A phenylalanine closed the chain of the target, a CARD domain-containing protein from Lymphocystivirus (the sequence may represent one domain of it). This aromatic residue lay in a loop, at a site built from the target's helices and both of its ends.

Target sequence: MRTMNDVDILFKNRVMFIGNLSLSVINGLLDRLLEVKVFTESELEYCNEELKTKSDKIRFLVDSCRNKGNIASNIFLRVLYKLDNDVFSMIKF

Starting minibinder, 85 residues: MTKQEIFDLLEKEGIKSIVEQSGGKVSLKEAKKLIKEAKKTAKKKKNIDKQIHFLFLAIRVIISGLGLNYKKVLEIYEAYKKANQ

Computed backbone of the complex, before any changes:
């Protein structure tokens, strides 16, 4: 049986995240990713200062976590699990 | 199997998967704590189908976050999905 990894889960649900993630969840993701050193200070500054829309911040977060691998992608999912049960429930896999 | 029995089996298999695969690094008590938190949140969903969906997804994310294999939990969920559309 084939299992879908966390990178693939993020990709499959990319559009749903763009449509549903709140700024609060975005900030929680940035905070946690920095805390565990998956993101650098420069990445946080880029997201906070250069990306103008919530949608662009979400695209950056999803795509960056996917590019960094399954551990970063799992952190994304766990932050969502803790911060927004309703959006977490919408995940398809 | 009833839907409640499927829910209970997901919980049981989630705990078992963590304890067995971690080689004792995650104790039975700690594995139960992680899964019980997910169960408590899942029980808040409106109906048993939403509860099963949430519980499976939470357990899967917990197991994969520990670097462990969630295939047995997935098999239960897929059998449920096939039987219930």
């Amino acid at each position: 049986m084939r299992t879908m990894n966390d990178v693939d889960i993020l990709f499959k649900n990319r559009v749903m995240f763009i449509g549903n993630l709140s700024l609060s969840v975005i900030n929680g993701l940035l905070d946690r990713l920095l805390e565990v050193k998956v993101f650098t200070e420069s990445e946080l500054e880029y997201c906070n200062e250069e990306l103008k829309t919530k949608s662009d911040k979400i695209r950056f977060l999803v795509d960056s976590c996917r590019n960094k691998g399954n551990i970063a992608s799992n952190i994304f999912l766990r932050v969502l699990y803790k911060l927004d049960n309703d959006v977490f429930s919408m995940i398809k896999f | 199997m009833t839907k409640q029995e499927i829910f209970d089996l997901l919980e049981k298999e989630g705990i078992k998967s963590i304890v067995e695969q971690s080689g004792g690094k995650v104790s039975l008590k700690e594995a139960k704590k992680l899964i019980k938190e997910a169960k408590k949140t899942a029980k808040k969903k409106k109906n048993i189908d939403k509860q099963i969906h949430f519980l499976f997804l939470a357990i899967r994310v917990i197991i994969s976050g520990l670097g462990l294999n969630y295939k047995k939990v997935l098999e239960i969920y897929e059998a449920y999905k096939k039987a219930n559309q």

Nothing was measured in the laboratory: all structures and effects on binding were computed.

In the starting model, the binder's helix 3 laid F54, L57 and V61 across target L77, Y81, F88, I91 and F93, while binder R60 formed a salt bridge with target D6. Helices 2 and 4 supplied flanking contacts. Every mutation was made in the binder, and each mutant was compared with the baseline, the best design up to that point.

Y70->I replaced a helix 4 tyrosine that rested on target T3 and hydrogen-bonded to the backbone of target M4. Under this mutation, the interface was predicted to become stronger, and the mutant became the baseline. I70 made no lasting contact, and binder S64 lost its hydrogen bonds to target D6 and N74. The contacts therefore did not explain the gain.

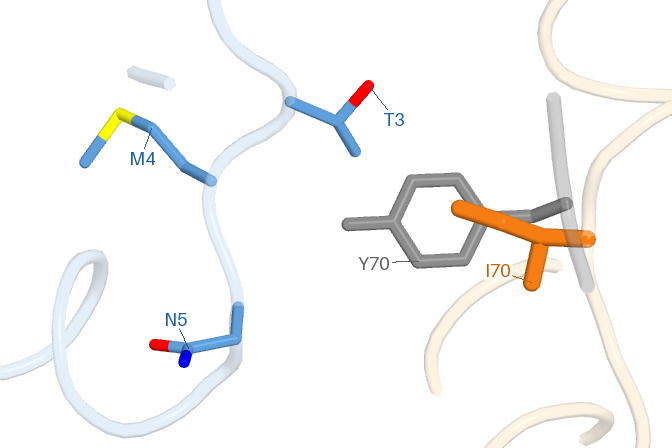
Y70->I beside target T3, M4 and N5, with the old side chain gray, the new one orange and target residues blue. Dashes in these pictures mark polar contacts in a single prediction; some don't hold up in repeat predictions, and the text doesn't count them.

F56->Y + S64->R changed two helix 3 residues: F56 lay against target F93, and S64 only grazed target D6 and N74. In this mutant, the modelled bond with the target was stronger than in the baseline, and both mutations were carried forward. Y56 stayed on F93. R64 hydrogen-bonded to the target's M4 backbone and took over the D6 salt bridge from binder R60. A long cationic side chain plausibly suited that acidic spot, but neither mutation was tested alone.

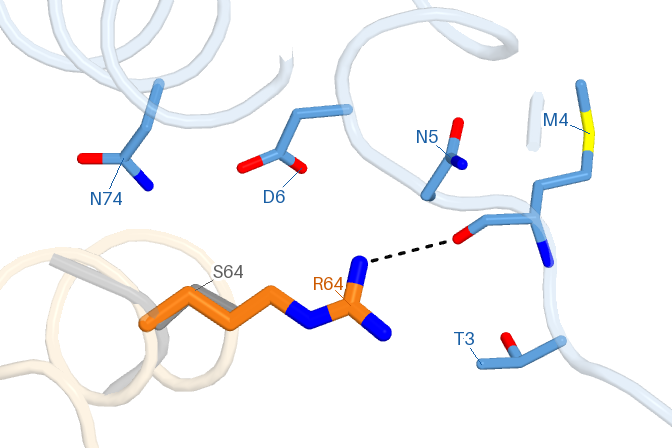
S64->R with target M4, D6 and N74.

H53->K + R64->N exchanged that arginine along with a helix 3 histidine, which touched target F93 and hydrogen-bonded to the backbone of target S89 and I91. For predicted binding, the pair was inconsequential, and the baseline stood. K53 reproduced the histidine's contacts. N64 hardly reached the target, but binder R60 recovered its bridge to D6, which may have compensated.

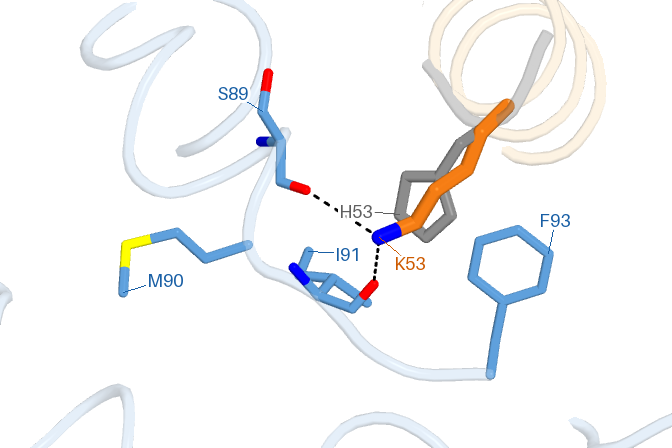
H53->K with target S89, I91 and F93.

L57->I altered a helix 3 leucine nestled among target F88, I91 and F93. With this mutation, the modelled complex seemed more loosely bound, so leucine stayed. I57 kept F88 and F93 but traded I91 for target S89. Isoleucine has leucine's volume yet branches nearer the backbone, which suggested that shape mattered in this hydrophobic patch.

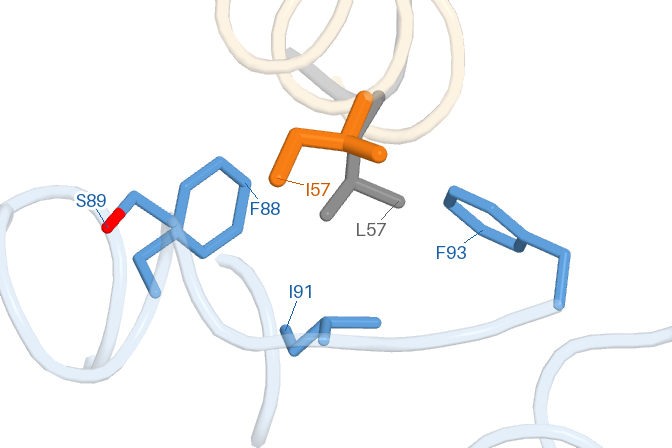
L57->I among target F88, S89, I91 and F93.

L74->H replaced a helix 4 leucine that leaned on target T3. The interface was predicted to become neither stronger nor weaker, and the mutation was not kept. H74 leaned on the same threonine, so this contact apparently tolerated a more polar side chain.

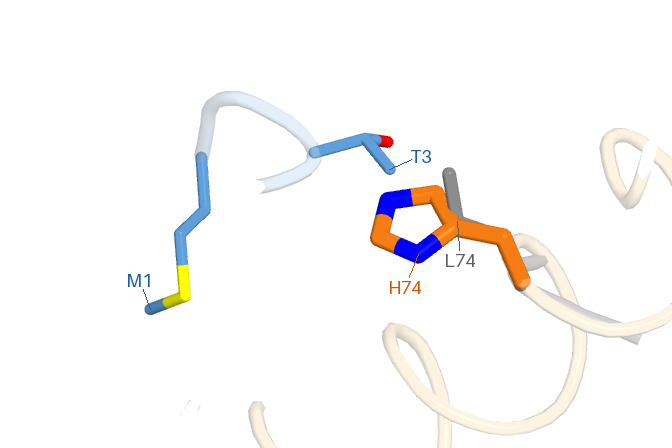
L74->H near target M1 and T3.

R64->K kept the positive charge of the arginine that engaged target D6 and the M4 backbone. In this mutant, computed binding was as strong as in the baseline, which was retained. K64 only skimmed the target, and binder R60 again paired with D6. The two arginines seemed able to serve as alternative partners for one aspartate.

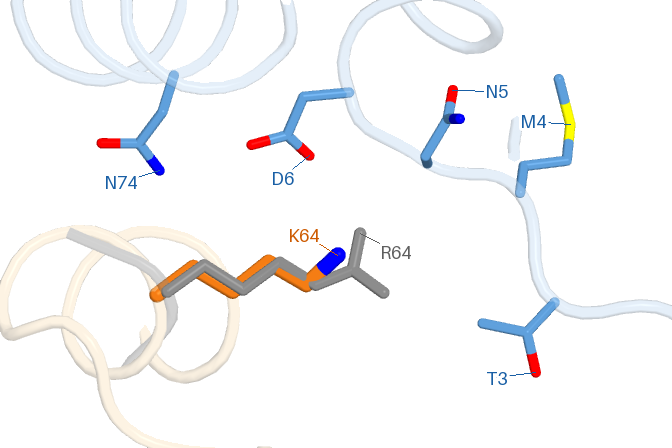
R64->K with target M4, N5, D6 and N74.

Y77->D put a short acid in place of a helix 4 tyrosine that lay against target F93. For predicted binding, it was very harmful and was discarded. D77 found no stable partner. The likely cost was the lost aromatic cover for F93, which a small charged group could not provide.

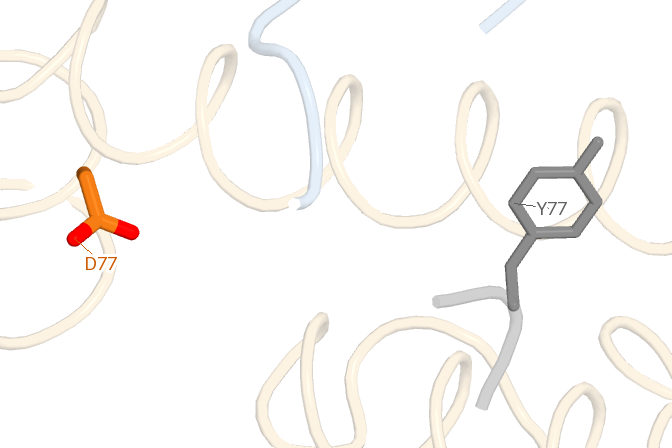
Y77->D, with the old binder laid onto the new pose and no target residue close enough to draw.

L57->V + G65->Y changed the leucine among target F88, I91 and F93, together with a helix 3 glycine that just brushed target N74 and R78. With this pair, the complex seemed far more loosely bound in the prediction, and neither mutation was kept. No reliable binding arrangement emerged, so new contacts could not be assigned. Valine may have underfilled the patch, or tyrosine may have crowded the target, but the effects could not be separated.

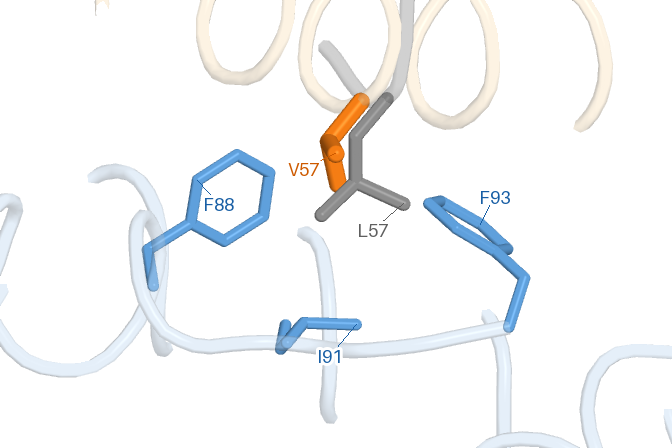
L57->V with target F88, I91 and F93.

L57->Y placed an aromatic ring where the same leucine met its three hydrophobic partners. Under this mutation, the interface was predicted to become much weaker, and the baseline stood. Y57 touched target F88 and F93 but not I91. Binder H53 and Y56 both lost contact with F93, and binder R64 lost its backbone hydrogen bond, although R60 regained target D6. The ring was probably too bulky to fit without disturbing its neighbours.

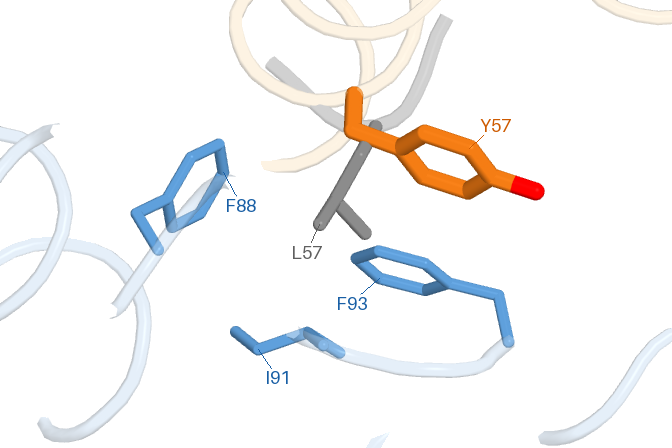
L57->Y with target F88, I91 and F93.

T41->Y enlarged a helix 2 residue that sat against target N85. In this mutant, the modelled bond was about as strong as in the baseline, so threonine remained. Y41 reached target Y81 as well as N85, and binder A58 picked up target F88. Additional contact evidently did not guarantee a predicted gain.

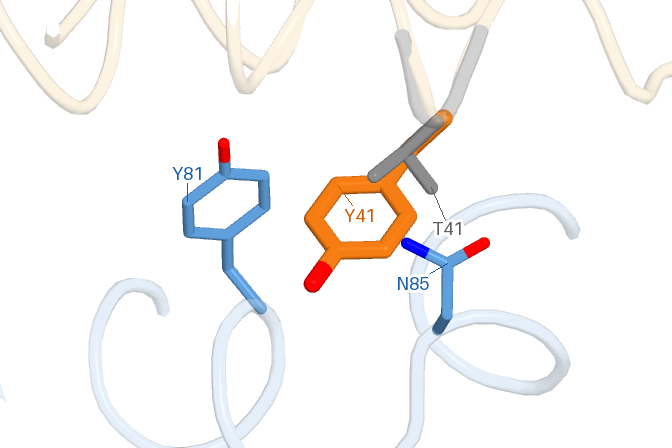
T41->Y beside target Y81 and N85.

E37->Q + I62->R changed residues in helices 2 and 3, respectively, that each made only glancing contact with target Y81. For computed binding, the combination was very harmful and was dropped. Q37 remained marginal, while R62 brought a positive charge close to target R78. Repulsion was a plausible cause, despite the return of binder R60's bridge to target D6, but the arginine was not tested alone.

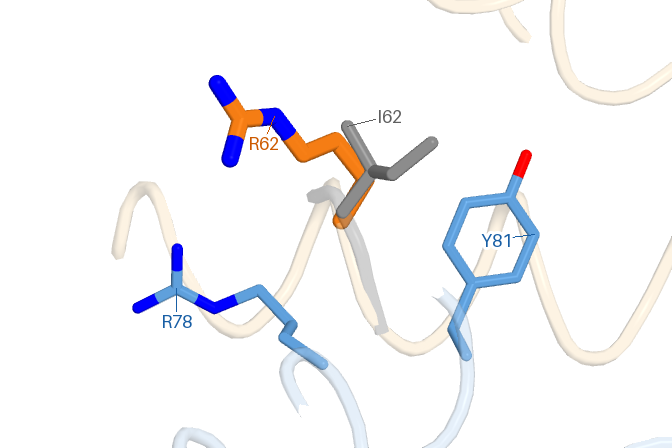
I62->R beside target R78 and Y81.

E37->L changed only the glutamate at the fringe of target Y81. With it, the modelled complex seemed more loosely bound, and glutamate stayed. L37 still scarcely met Y81. Elsewhere, binder R60 gained target D6 and I9, binder E78 formed a salt bridge with target R2, and binder R64 lost its backbone hydrogen bond. These shifts offered no clear explanation, though both mutants at position 37 had removed a negative charge.

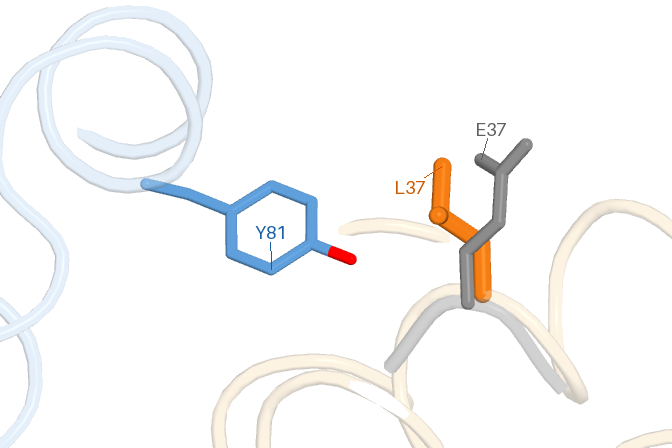
E37->L near target Y81.

E78->Y replaced a helix 4 glutamate that lightly touched target M1. Under this mutation, the interface was expected to be about as strong as before, and the baseline was unchanged. Y78 settled against M1, while binder R60 regained target D6 and binder R64 lost its hydrogen bond to target M4. Chain ends are often mobile, so covering M1 may have been worth little.

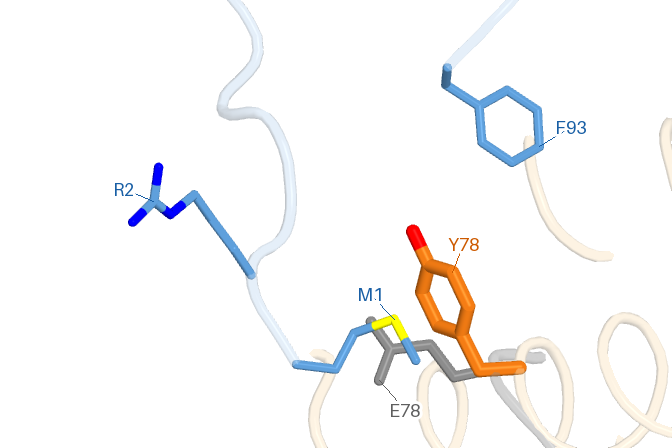
E78->Y with target M1, R2 and F93.

V61->I lengthened a helix 3 valine that contacted target L77, R78 and F88 and whose backbone hydrogen-bonded to target N74. In this mutant, predicted binding matched the baseline, and valine was retained. I61 preserved those contacts and added target Y81, while binder K45 gained a hydrogen bond to target S89. There seemed to be room for an extra carbon but little reward for it.

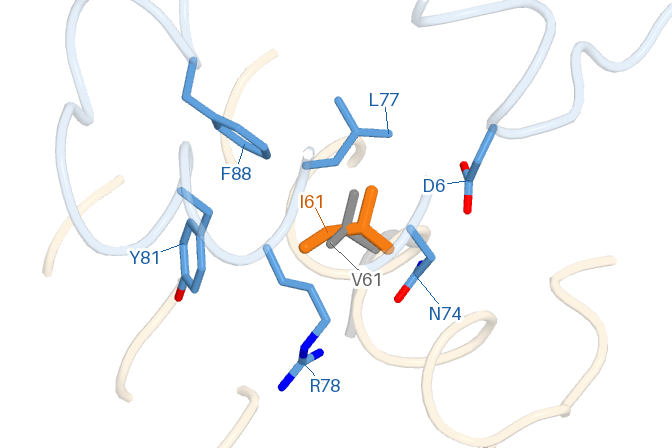
V61->I among target N74, L77, R78, Y81 and F88.

R60->F replaced the helix 3 arginine that, in the baseline, hydrogen-bonded to the backbone of target M4. For predicted binding, the mutation was beneficial, and it joined the baseline. F60 lay against target N5, D6 and I9. Binder R64 lost its own backbone hydrogen bond but pressed against D6 and kept the salt bridge. With R64 already serving that aspartate, position 60 was probably better used for packing than for a second charge.

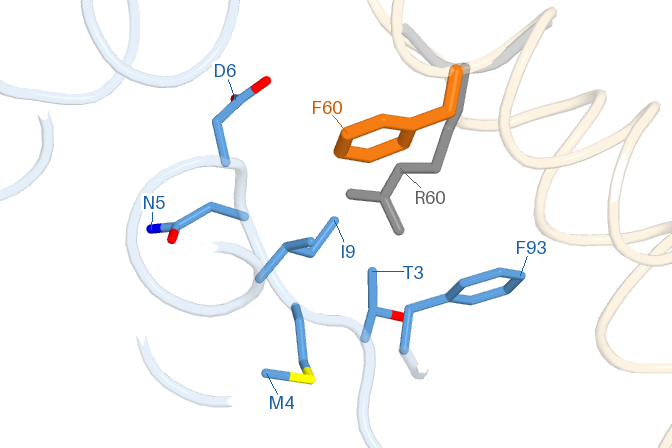
R60->F with target M4, N5, D6 and I9.

R64->Y exchanged the arginine that now both rested on target D6 and paired with its charge. With this mutation, the computed complex seemed far more loosely bound, and arginine was kept. Y64 contacted only target T3. Unlike the earlier asparagine and lysine mutants, this one had no R60 to take over the salt bridge, which may explain the large loss, although the ring's bulk could also have contributed.

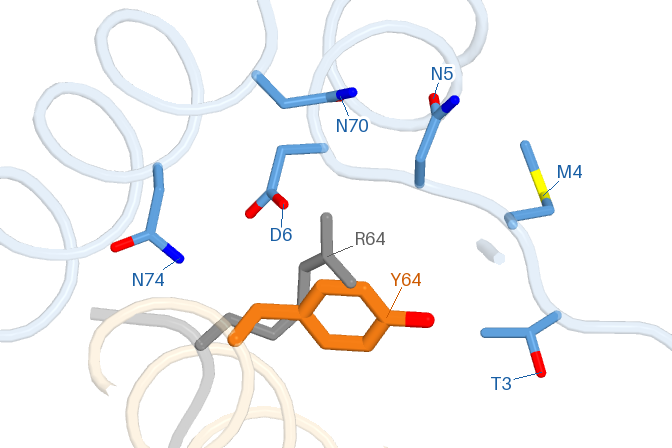
R64->Y with target T3, D6, N70 and N74.

The best design overall carried F56->Y + R60->F + S64->R + Y70->I. Its interface was modelled with confidence, and it was predicted to bind far better than the start.

Final sequence: MTKQEIFDLLEKEGIKSIVEQSGGKVSLKEAKKLIKEAKKTAKKKKNIDKQIHFLYLAIFVIIRGLGLNIKKVLEIYEAYKKANQ

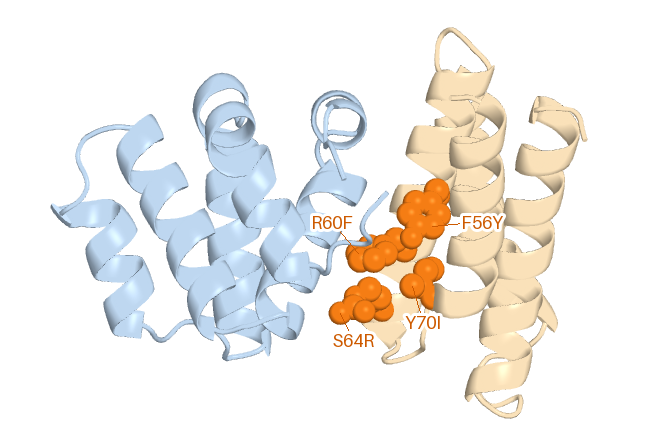
The whole final complex, with the target pale blue, the binder pale orange and side chains that differ from the start as orange spheres.

The predictions favored a hydrophobic face on binder helix 3, with F54 against target Y81 and F88, valine or isoleucine at 61, and leucine at 57 fitted among target F88, I91 and F93. They favored surrounding F93 with aromatic residues at binder positions 56 and 77 and histidine or lysine at 53, which also bonded to the target backbone. Near target D6, the preferred arrangement was an arginine at binder position 64 with a phenylalanine at 60. Isoleucine was preferred to tyrosine at 70 for no evident reason, while the substitutions at 41, 74 and 78 made little difference.

The predictions disfavored reshaping binder L57, replacing the ring at 77 with an acid, putting leucine in place of E37, and leaving target D6 without a cationic partner. Less certainly, because these mutations came in pairs, they argued against bulk at binder position 65 and a positive charge at 62, next to target R78.